Nanobody design against a bacterial ABM domain-containing protein

Target sequence: MSKKLSIIRFKPKPEHYDDFLQDVIENGKEREPGTHFVMKKDDEVIAIVIRDSEGFEQSAQDGVVNWLDERRPMLQEFDPVNRHTIPMTGDLIE

Starting nanobody, numbered sequentially like the target: EVQLVESGGGLVQAGGSLRLSCVASGITPNNGFQAWYRQPPGNERDWVATIVDDDTAYADSVKGRFTVSRDNAKNTLYLQMNSLEPEDTATYYCWDLKYLIWGQGTLVTVSS

Co-folded model of the target and the binder:
Amino acid sequence: MSKKLSIIRFKPKPEHYDDFLQDVIENGKEREPGTHFVMKKDDEVIAIVIRDSEGFEQSAQDGVVNWLDERRPMLQEFDPVNRHTIPMTGDLIE
Amino acid sequence: EVQLVESGGGLVQAGGSLRLSCVASGITPNNGFQAWYRQPPGNERDWVATIVDDDTAYADSVKGRFTVSRDNAKNTLYLQMNSLEPEDTATYYCWDLKYLIWGQGTLVTVSS
């Protein structure tokens, strides 16, 4: 079955950057090896996630939305319309 | 400021159906990550369904009964709920990854 690739850009507040980066890294360790990557670039932390339908269900059941919601205060907005992330998801072509 | 507004809740008898809607104000729809959660009275908020791009996922308790879908032209997320049970009674919320925000909720009451 096809896999999806998600790229989620976060812009942590400067005083929370290191803590947020570490939180994303630790969250990824709970996933299957080779499916979760973290990139740091300038003032951003970027999560890169590969999952199929089962991994997608597991992530939702593991409470990723609540995990993100708890960390919203650590983040800045990307633009004036209250945009705290810039996500992109599509089909992974192998 | 972007807001999410849920609607379509109400009182329904067990075995019945409802369709919930969630509209995001002021933003052109795109292919995103959105979810439905529910909070039964006096309980924590539980995951119901997620849509990411064209993929969907459901909590075991609603599989086969609920369907999440999206109409990008109307910037609207839907939750079709069939074969409702009293245990489905809850306030239903939508959530959007772009804004990390919740809607205000719409109450669904399923009577036996």
């Amino acid at each position: 079955m096809s896999k999806k690739l998600s790229i989620i850009r976060f812009k942590p507040k400067p005083e929370h950057y290191d803590d947020f980066l570490q939180d994303v890294i630790e969250n990824g360790k709970e996933r299957e090896p080779g499916t979760h990557f973290v990139m740091k670039k300038d003032d951003e932390v970027i999560a890169i996630v590969i999952r199929d339908s089962e991994g997608f269900e597991q992530s939702a059941q593991d409470g990723v939305v609540n995990w993100l919601d708890e960390r919203r205060p650590m983040l800045q907005e990307f633009d004036p319309v209250n945009r705290h992330t810039i996500p992109m998801t599509g089909d992974l072509i192998e | 400021e972007v807001q999410l507004v849920e609607s379509g809740g109400g009182l329904v008898q067990a075995g019945g159906s409802l369709r919930l809607s969630c509209v995001a104000s002021g933003i052109t729809p795109n292919n995103g990550f959105q979810a439905w959660y529910r909070q039964p009275p006096g309980n924590e908020r539980d995951w119901v369904a997620t849509i990411v791009d064209d993929d969907t996922a459901y909590a075991d308790s609603v599989k086969g009964r609920f369907t999440v879908s999206r109409d990008n032209a109307k910037n609207t997320l839907y939750l079709q709920m069939n074969s409702l049970e009293p245990e489905d009674t809850a306030t239903y919320y939508c959530w959007d990854l772009k804004y990390l925000i919740w809607g205000q909720g719409t109450l669904v009451t399923v009577s036996s």

All structures and outcomes here are model predictions, and none has been checked by experiment.

The first step is F33L+L100D, and its predicted binding outlook is strongly negative. The model cannot place the variant reliably. In CDR3, L100 rests against target R72, H84 and T85, so aspartate may put a charge where a nonpolar chain fits, though the CDR1 mutation could also contribute.

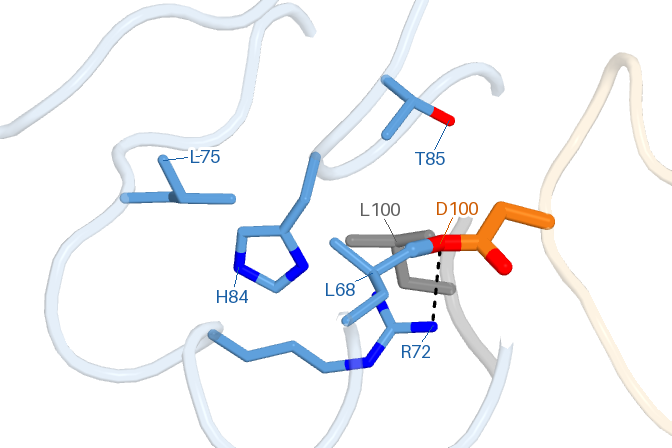
L100D beside target R72, H84 and T85, with the old side chain gray, the new one orange and target residues blue. Each close-up shows one of several predicted models, with close polar atoms joined by dashes; the description keeps to bonds found in a majority of the models.

The next step tries L97M+K98Q in CDR3; binding rises, per the model. Flexible M97 keeps leucine's contacts with target T85 and P87 and also reaches L68. Q98 retains the backbone bonds to target H84 and T85 and hydrogen-bonds to R83, which may repel lysine. The pair becomes the parent sequence.

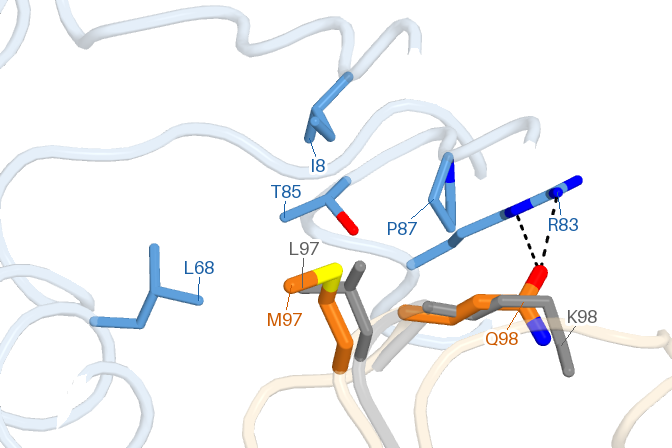
L97M+K98Q with target L68, R83, T85 and P87.

The Y99Q+L100Y variant is predicted to bind far less well than the parent sequence, and has no dependable pose. Y99 lies along target V81, N82 and R83, and L100 against L68, R72, H84 and T85. Glutamine gives up a broad ring, while tyrosine may be too bulky at 100.

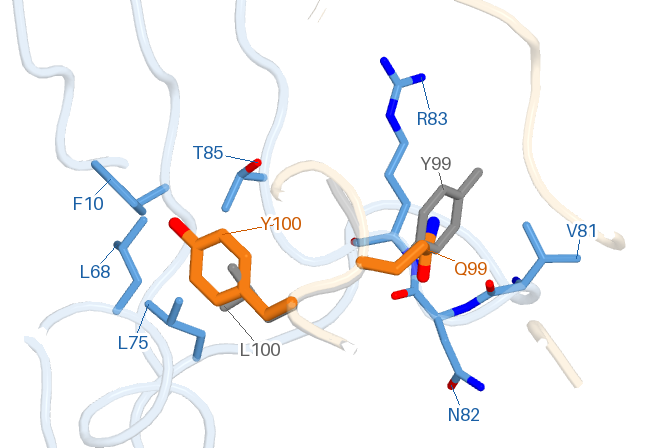
Y99Q+L100Y overlaid on the earlier pose, near target L68, N82 and R83.

With M97L+Q98S, computed binding comes out weaker. L97 loses target L68, and the short S98 no longer reaches R83. The backbone bonds survive, suggesting that side-chain reach matters here.

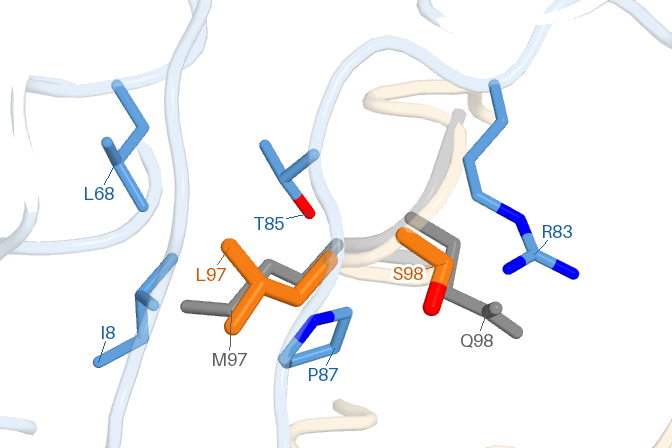
M97L+Q98S with target L68, R83 and P87.

Once Y99S+L100Y is made, the modelled interaction is badly undermined and the pose is uncertain. This second poor result with Y100 is consistent with crowding near target L68 and R72, but both variants also remove the ring at 99.

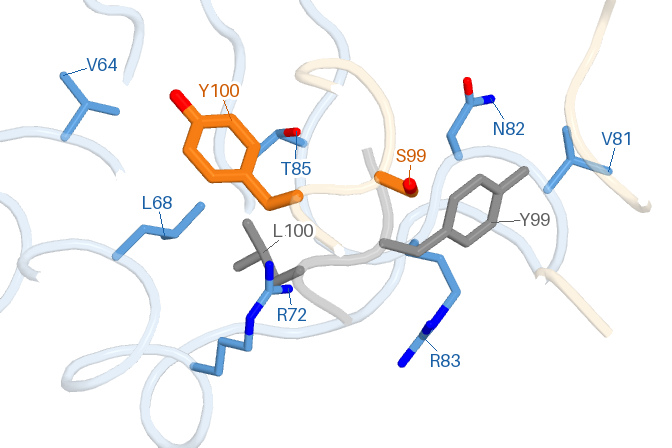
Y99S+L100Y beside target L68, R72 and R83.

After V52A+Y99F, the predicted interface is plausibly as stable as before. In CDR2, A52 keeps target F56 but loses T89. F99 loses target V81, still covers N82 and R83, and gains a backbone bond to R72, so the tyrosine hydroxyl seems dispensable. The parent sequence is unchanged.

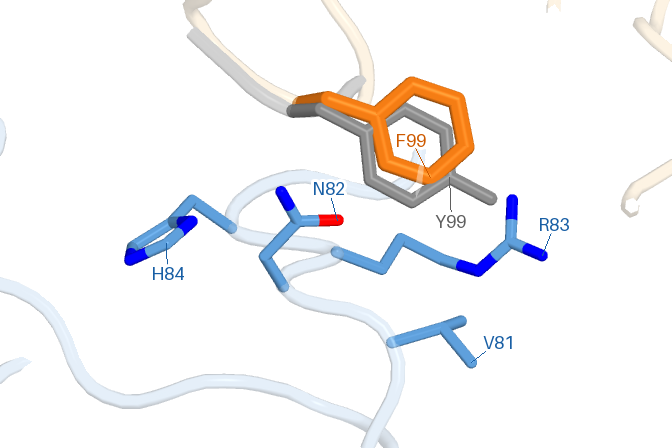
Y99F with target V81, N82 and R83.

For W95N+Y99L, the predicted outlook is negative. W95 spans V65 and L68 on a target helix, whereas N95 reaches only V65. L99 trades tyrosine's packing for a backbone bond to target R83. Losing both aromatic surfaces probably outweighs the contacts gained elsewhere.

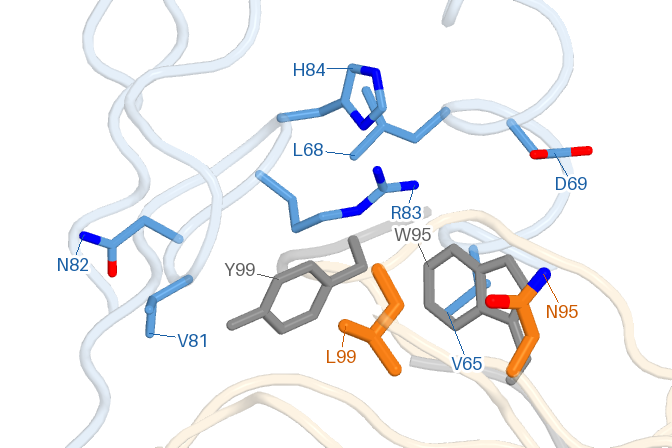
W95N+Y99L with target V65, L68 and R83.

Next comes N31Q+V52F+D53I; binding rises, per the model. Q31 in CDR1 gains a backbone bond to target T89, and F52 brings a larger nonpolar surface to F56 and T89. I53 gives up a salt bridge to target K4 but removes a negative charge near D91. Their separate contributions are unknown, and all three are carried forward.

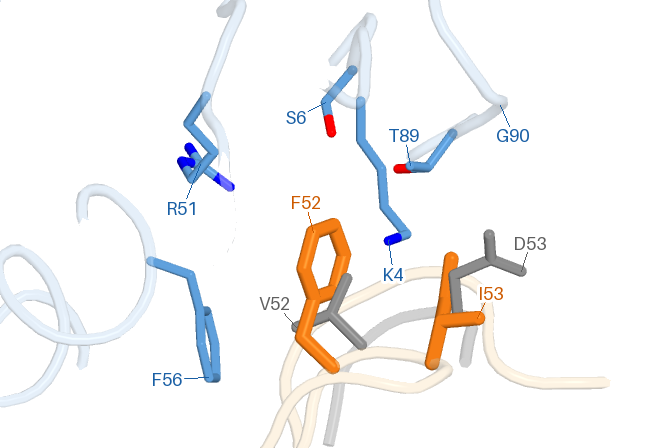
V52F+D53I with target K4, F56 and T89.

The G32K+Y58R variant falls far below the parent sequence in predicted binding, with no reliable placement. Binder G32 only grazes target P87, and Y58 has no lasting contact, so the contacts explain little. Replacing glycine may strain CDR1.

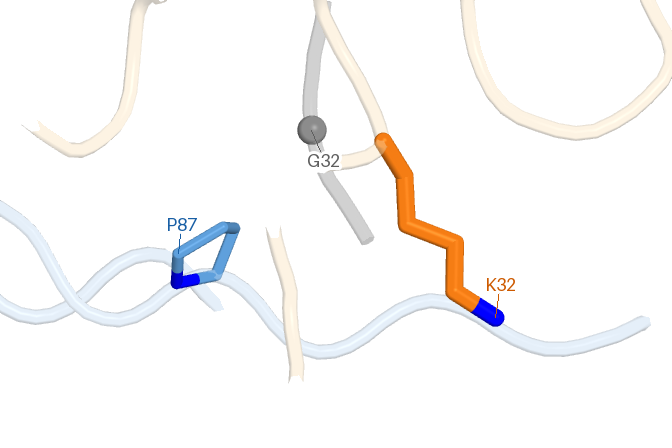
G32K superimposed on the earlier pose, beside target P87.

With F33L+L100M, computed binding comes out stronger, and both mutations join the parent sequence. M100 keeps target R72, H84 and T85 while adding L68 and L75, as suits a long, unbranched nonpolar chain. L33 touches target F56 and V64 more lightly than phenylalanine does. F33L is tolerated here, which points to L100D as the likelier problem in the first step.

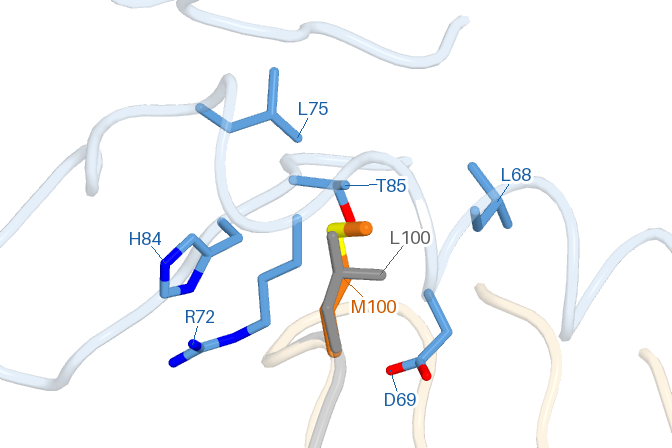
L100M among target L68, R72, L75, H84 and T85.

Once I51L+D54V+D55N is made in CDR2, the predicted interaction is severely undermined, leaving no trustworthy pose. Binder I51 has little target contact, but D54 and D55 form salt bridges with target K4 and R51. Neutralizing both beside this basic patch is a plausible cause.

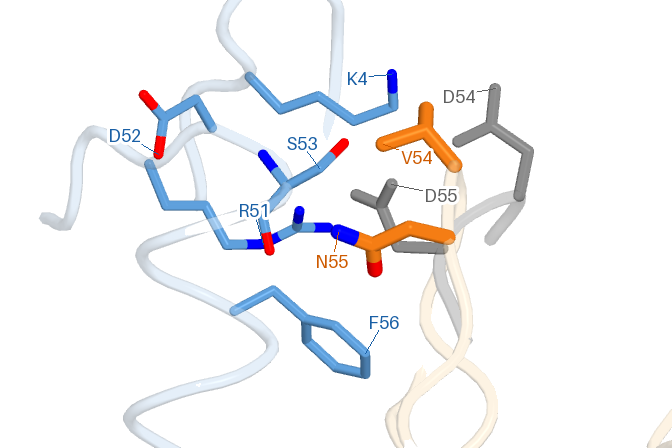
D54V+D55N overlaid on the earlier pose, near target K4, R51 and S53.

After F52D+M97Y+Q98Y, the modelled interface is much less stable and its geometry is unresolved. Aspartate replaces the ring lying against target R51, F56 and T89. The two tyrosines may also crowd the stretch of CDR3 that bonds to target H84 and T85.

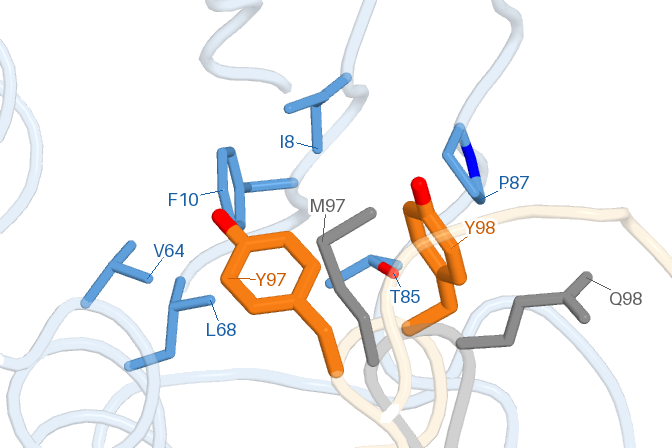
M97Y+Q98Y placed on the earlier pose, near target L68, T85 and P87.

For G32F+D55Q+I101L, the predicted outlook is strongly negative. F32 gains packing against target P87, but M97 loses its own contact there. Q55 keeps target F56 while losing the R51 salt bridge and S53 hydrogen bond, which probably depend on the short, acidic aspartate. L101, like isoleucine, makes only glancing contact.

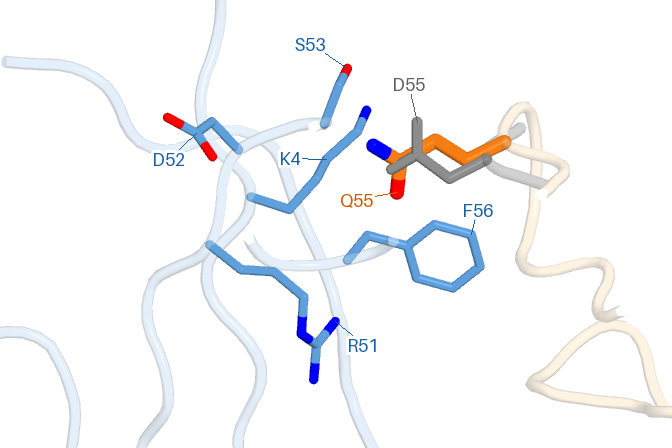
D55Q with target R51, S53 and F56.

The following step tries A57S+Q98H; binding rises, per the model. The small hydroxyl group lets S57 hydrogen-bond to target E57 and Q61 while staying against F56. H98 packs against and hydrogen-bonds to target N82 and remains anchored to T85. These gains apparently outweigh the loss of the salt bridges from binder D54 and D55, and both mutations are kept.

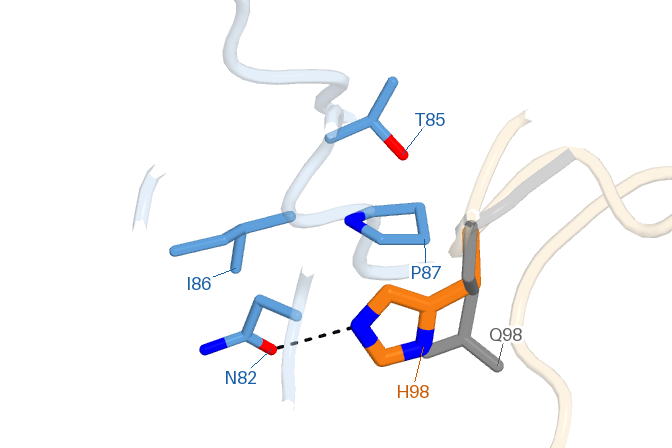
Q98H with target N82, T85 and P87.

The T50R+T56S+M97L variant is predicted to bind far worse than the parent sequence, and cannot be positioned with confidence. Binder T50 sits against target F56 and A60, probably a poor site for a large charged residue, while T56 is peripheral. Leucine at 97 may also miss methionine's contacts with target I8 and L68.

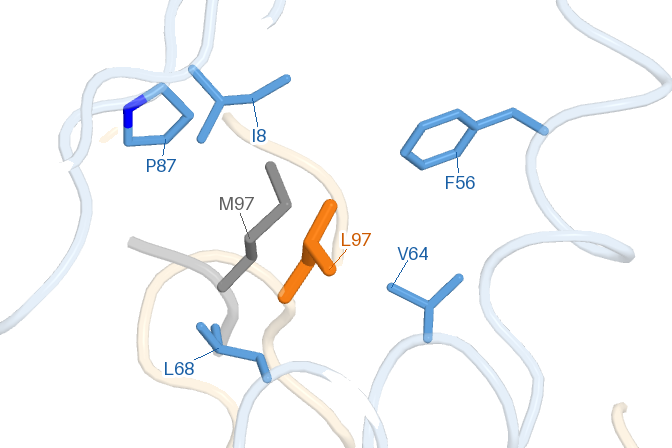
M97L with target I8, L68 and P87.

With Y99S+I101H, computed binding comes out much weaker. S99 keeps tyrosine's contacts with target R83 and H84, and H101 replaces packing against R83 with a hydrogen bond. The binder's N-terminal E1 and V2 lose contacts with target P80 and V81, but the size of the drop is not well explained.

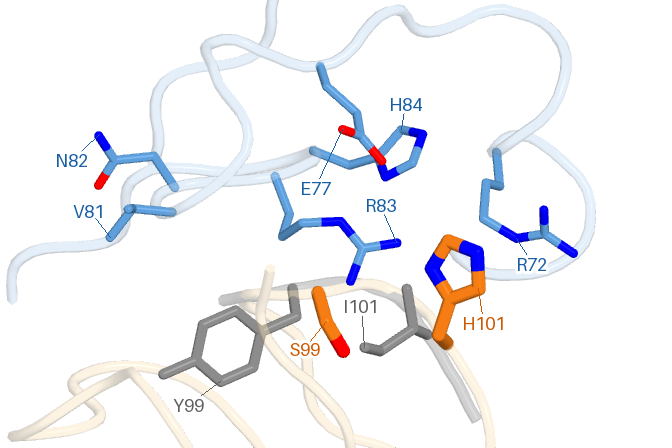
Y99S+I101H with target V81, R83 and H84.

Once L33Y+I53L+S57D is made, the predicted interaction is sharply undermined and no clear pose emerges. Binder D57 would put a negative charge beside target E57, where serine forms a hydrogen bond. Y33 could also crowd target F56 and V64, while the change at 53, beside target K4, is conservative.

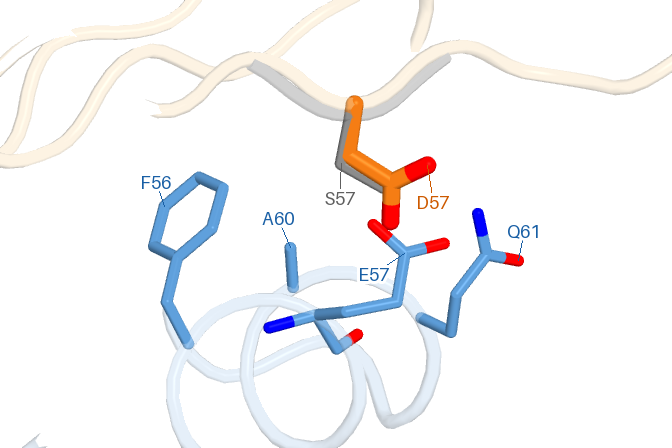
S57D superimposed on the earlier pose, near target F56, E57 and Q61.

After M97V+H98V, the modelled interface is far less stable, with an uncertain pose. Valine is probably too short at 97 to reach target I8 and L68, and at 98 it cannot reproduce histidine's side-chain bond to N82.

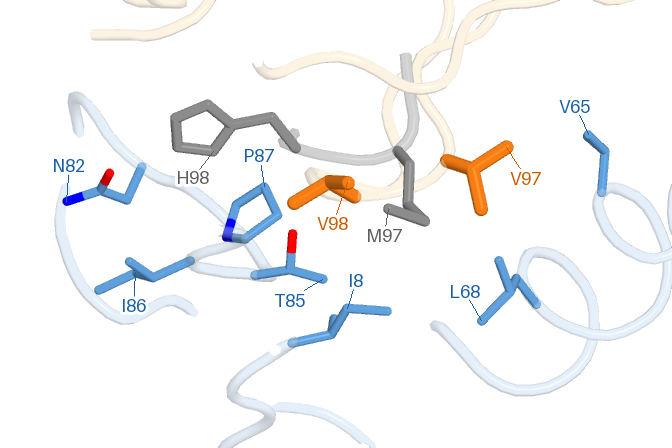
M97V+H98V overlaid on the earlier pose, near target I8, L68 and N82.

For D55L+M97F, the predicted outlook is strongly negative, again without a reliable pose. Leucine cannot make aspartate's hydrogen bond to target S53, and a rigid ring at 97 may fit poorly against target I8 and L68.

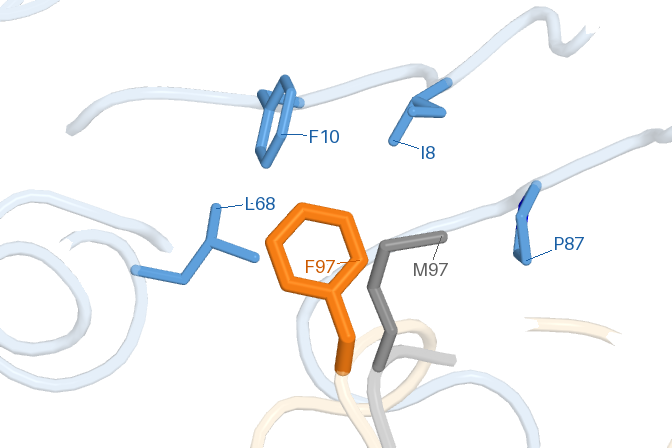
M97F placed on the earlier pose, near target I8, F10 and L68.

The best design is the parent sequence reached with A57S+Q98H. It carries N31Q+F33L+V52F+D53I+A57S+L97M+K98H+L100M, has a confidently modelled interface, and is predicted to bind far better than the starting nanobody.

Final sequence: EVQLVESGGGLVQAGGSLRLSCVASGITPNQGLQAWYRQPPGNERDWVATIFIDDTSYADSVKGRFTVSRDNAKNTLYLQMNSLEPEDTATYYCWDMHYMIWGQGTLVTVSS

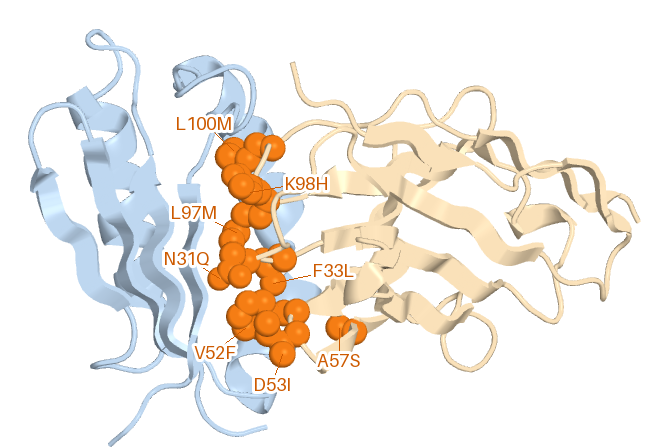
The final complex, with the target pale blue, the binder pale orange and side chains that differ from the start as orange spheres.

The predictions favor a CDR3 that forms backbone bonds with target H84 and T85 and covers the nonpolar surface around L68. Methionine is preferred at binder positions 97 and 100, with tryptophan at 95, histidine at 98 toward target N82, and an aromatic ring at 99 against R83. Around target F56, they favor binder L33, T50 and F52, flanked by polar residues: D55 for target S53, and S57 for target E57 and Q61. Binder Q31 bonds to target T89, while framework Y37, W47 and W102 hold the target's helical face from A60 to D69.

The predictions disfavor rings or shorter chains at binder position 97, aspartate or tyrosine at 100, new charges at 50, 52 or 57, and replacement of G32 or D55. Every step combines mutations, so these preferences for individual positions remain inferences.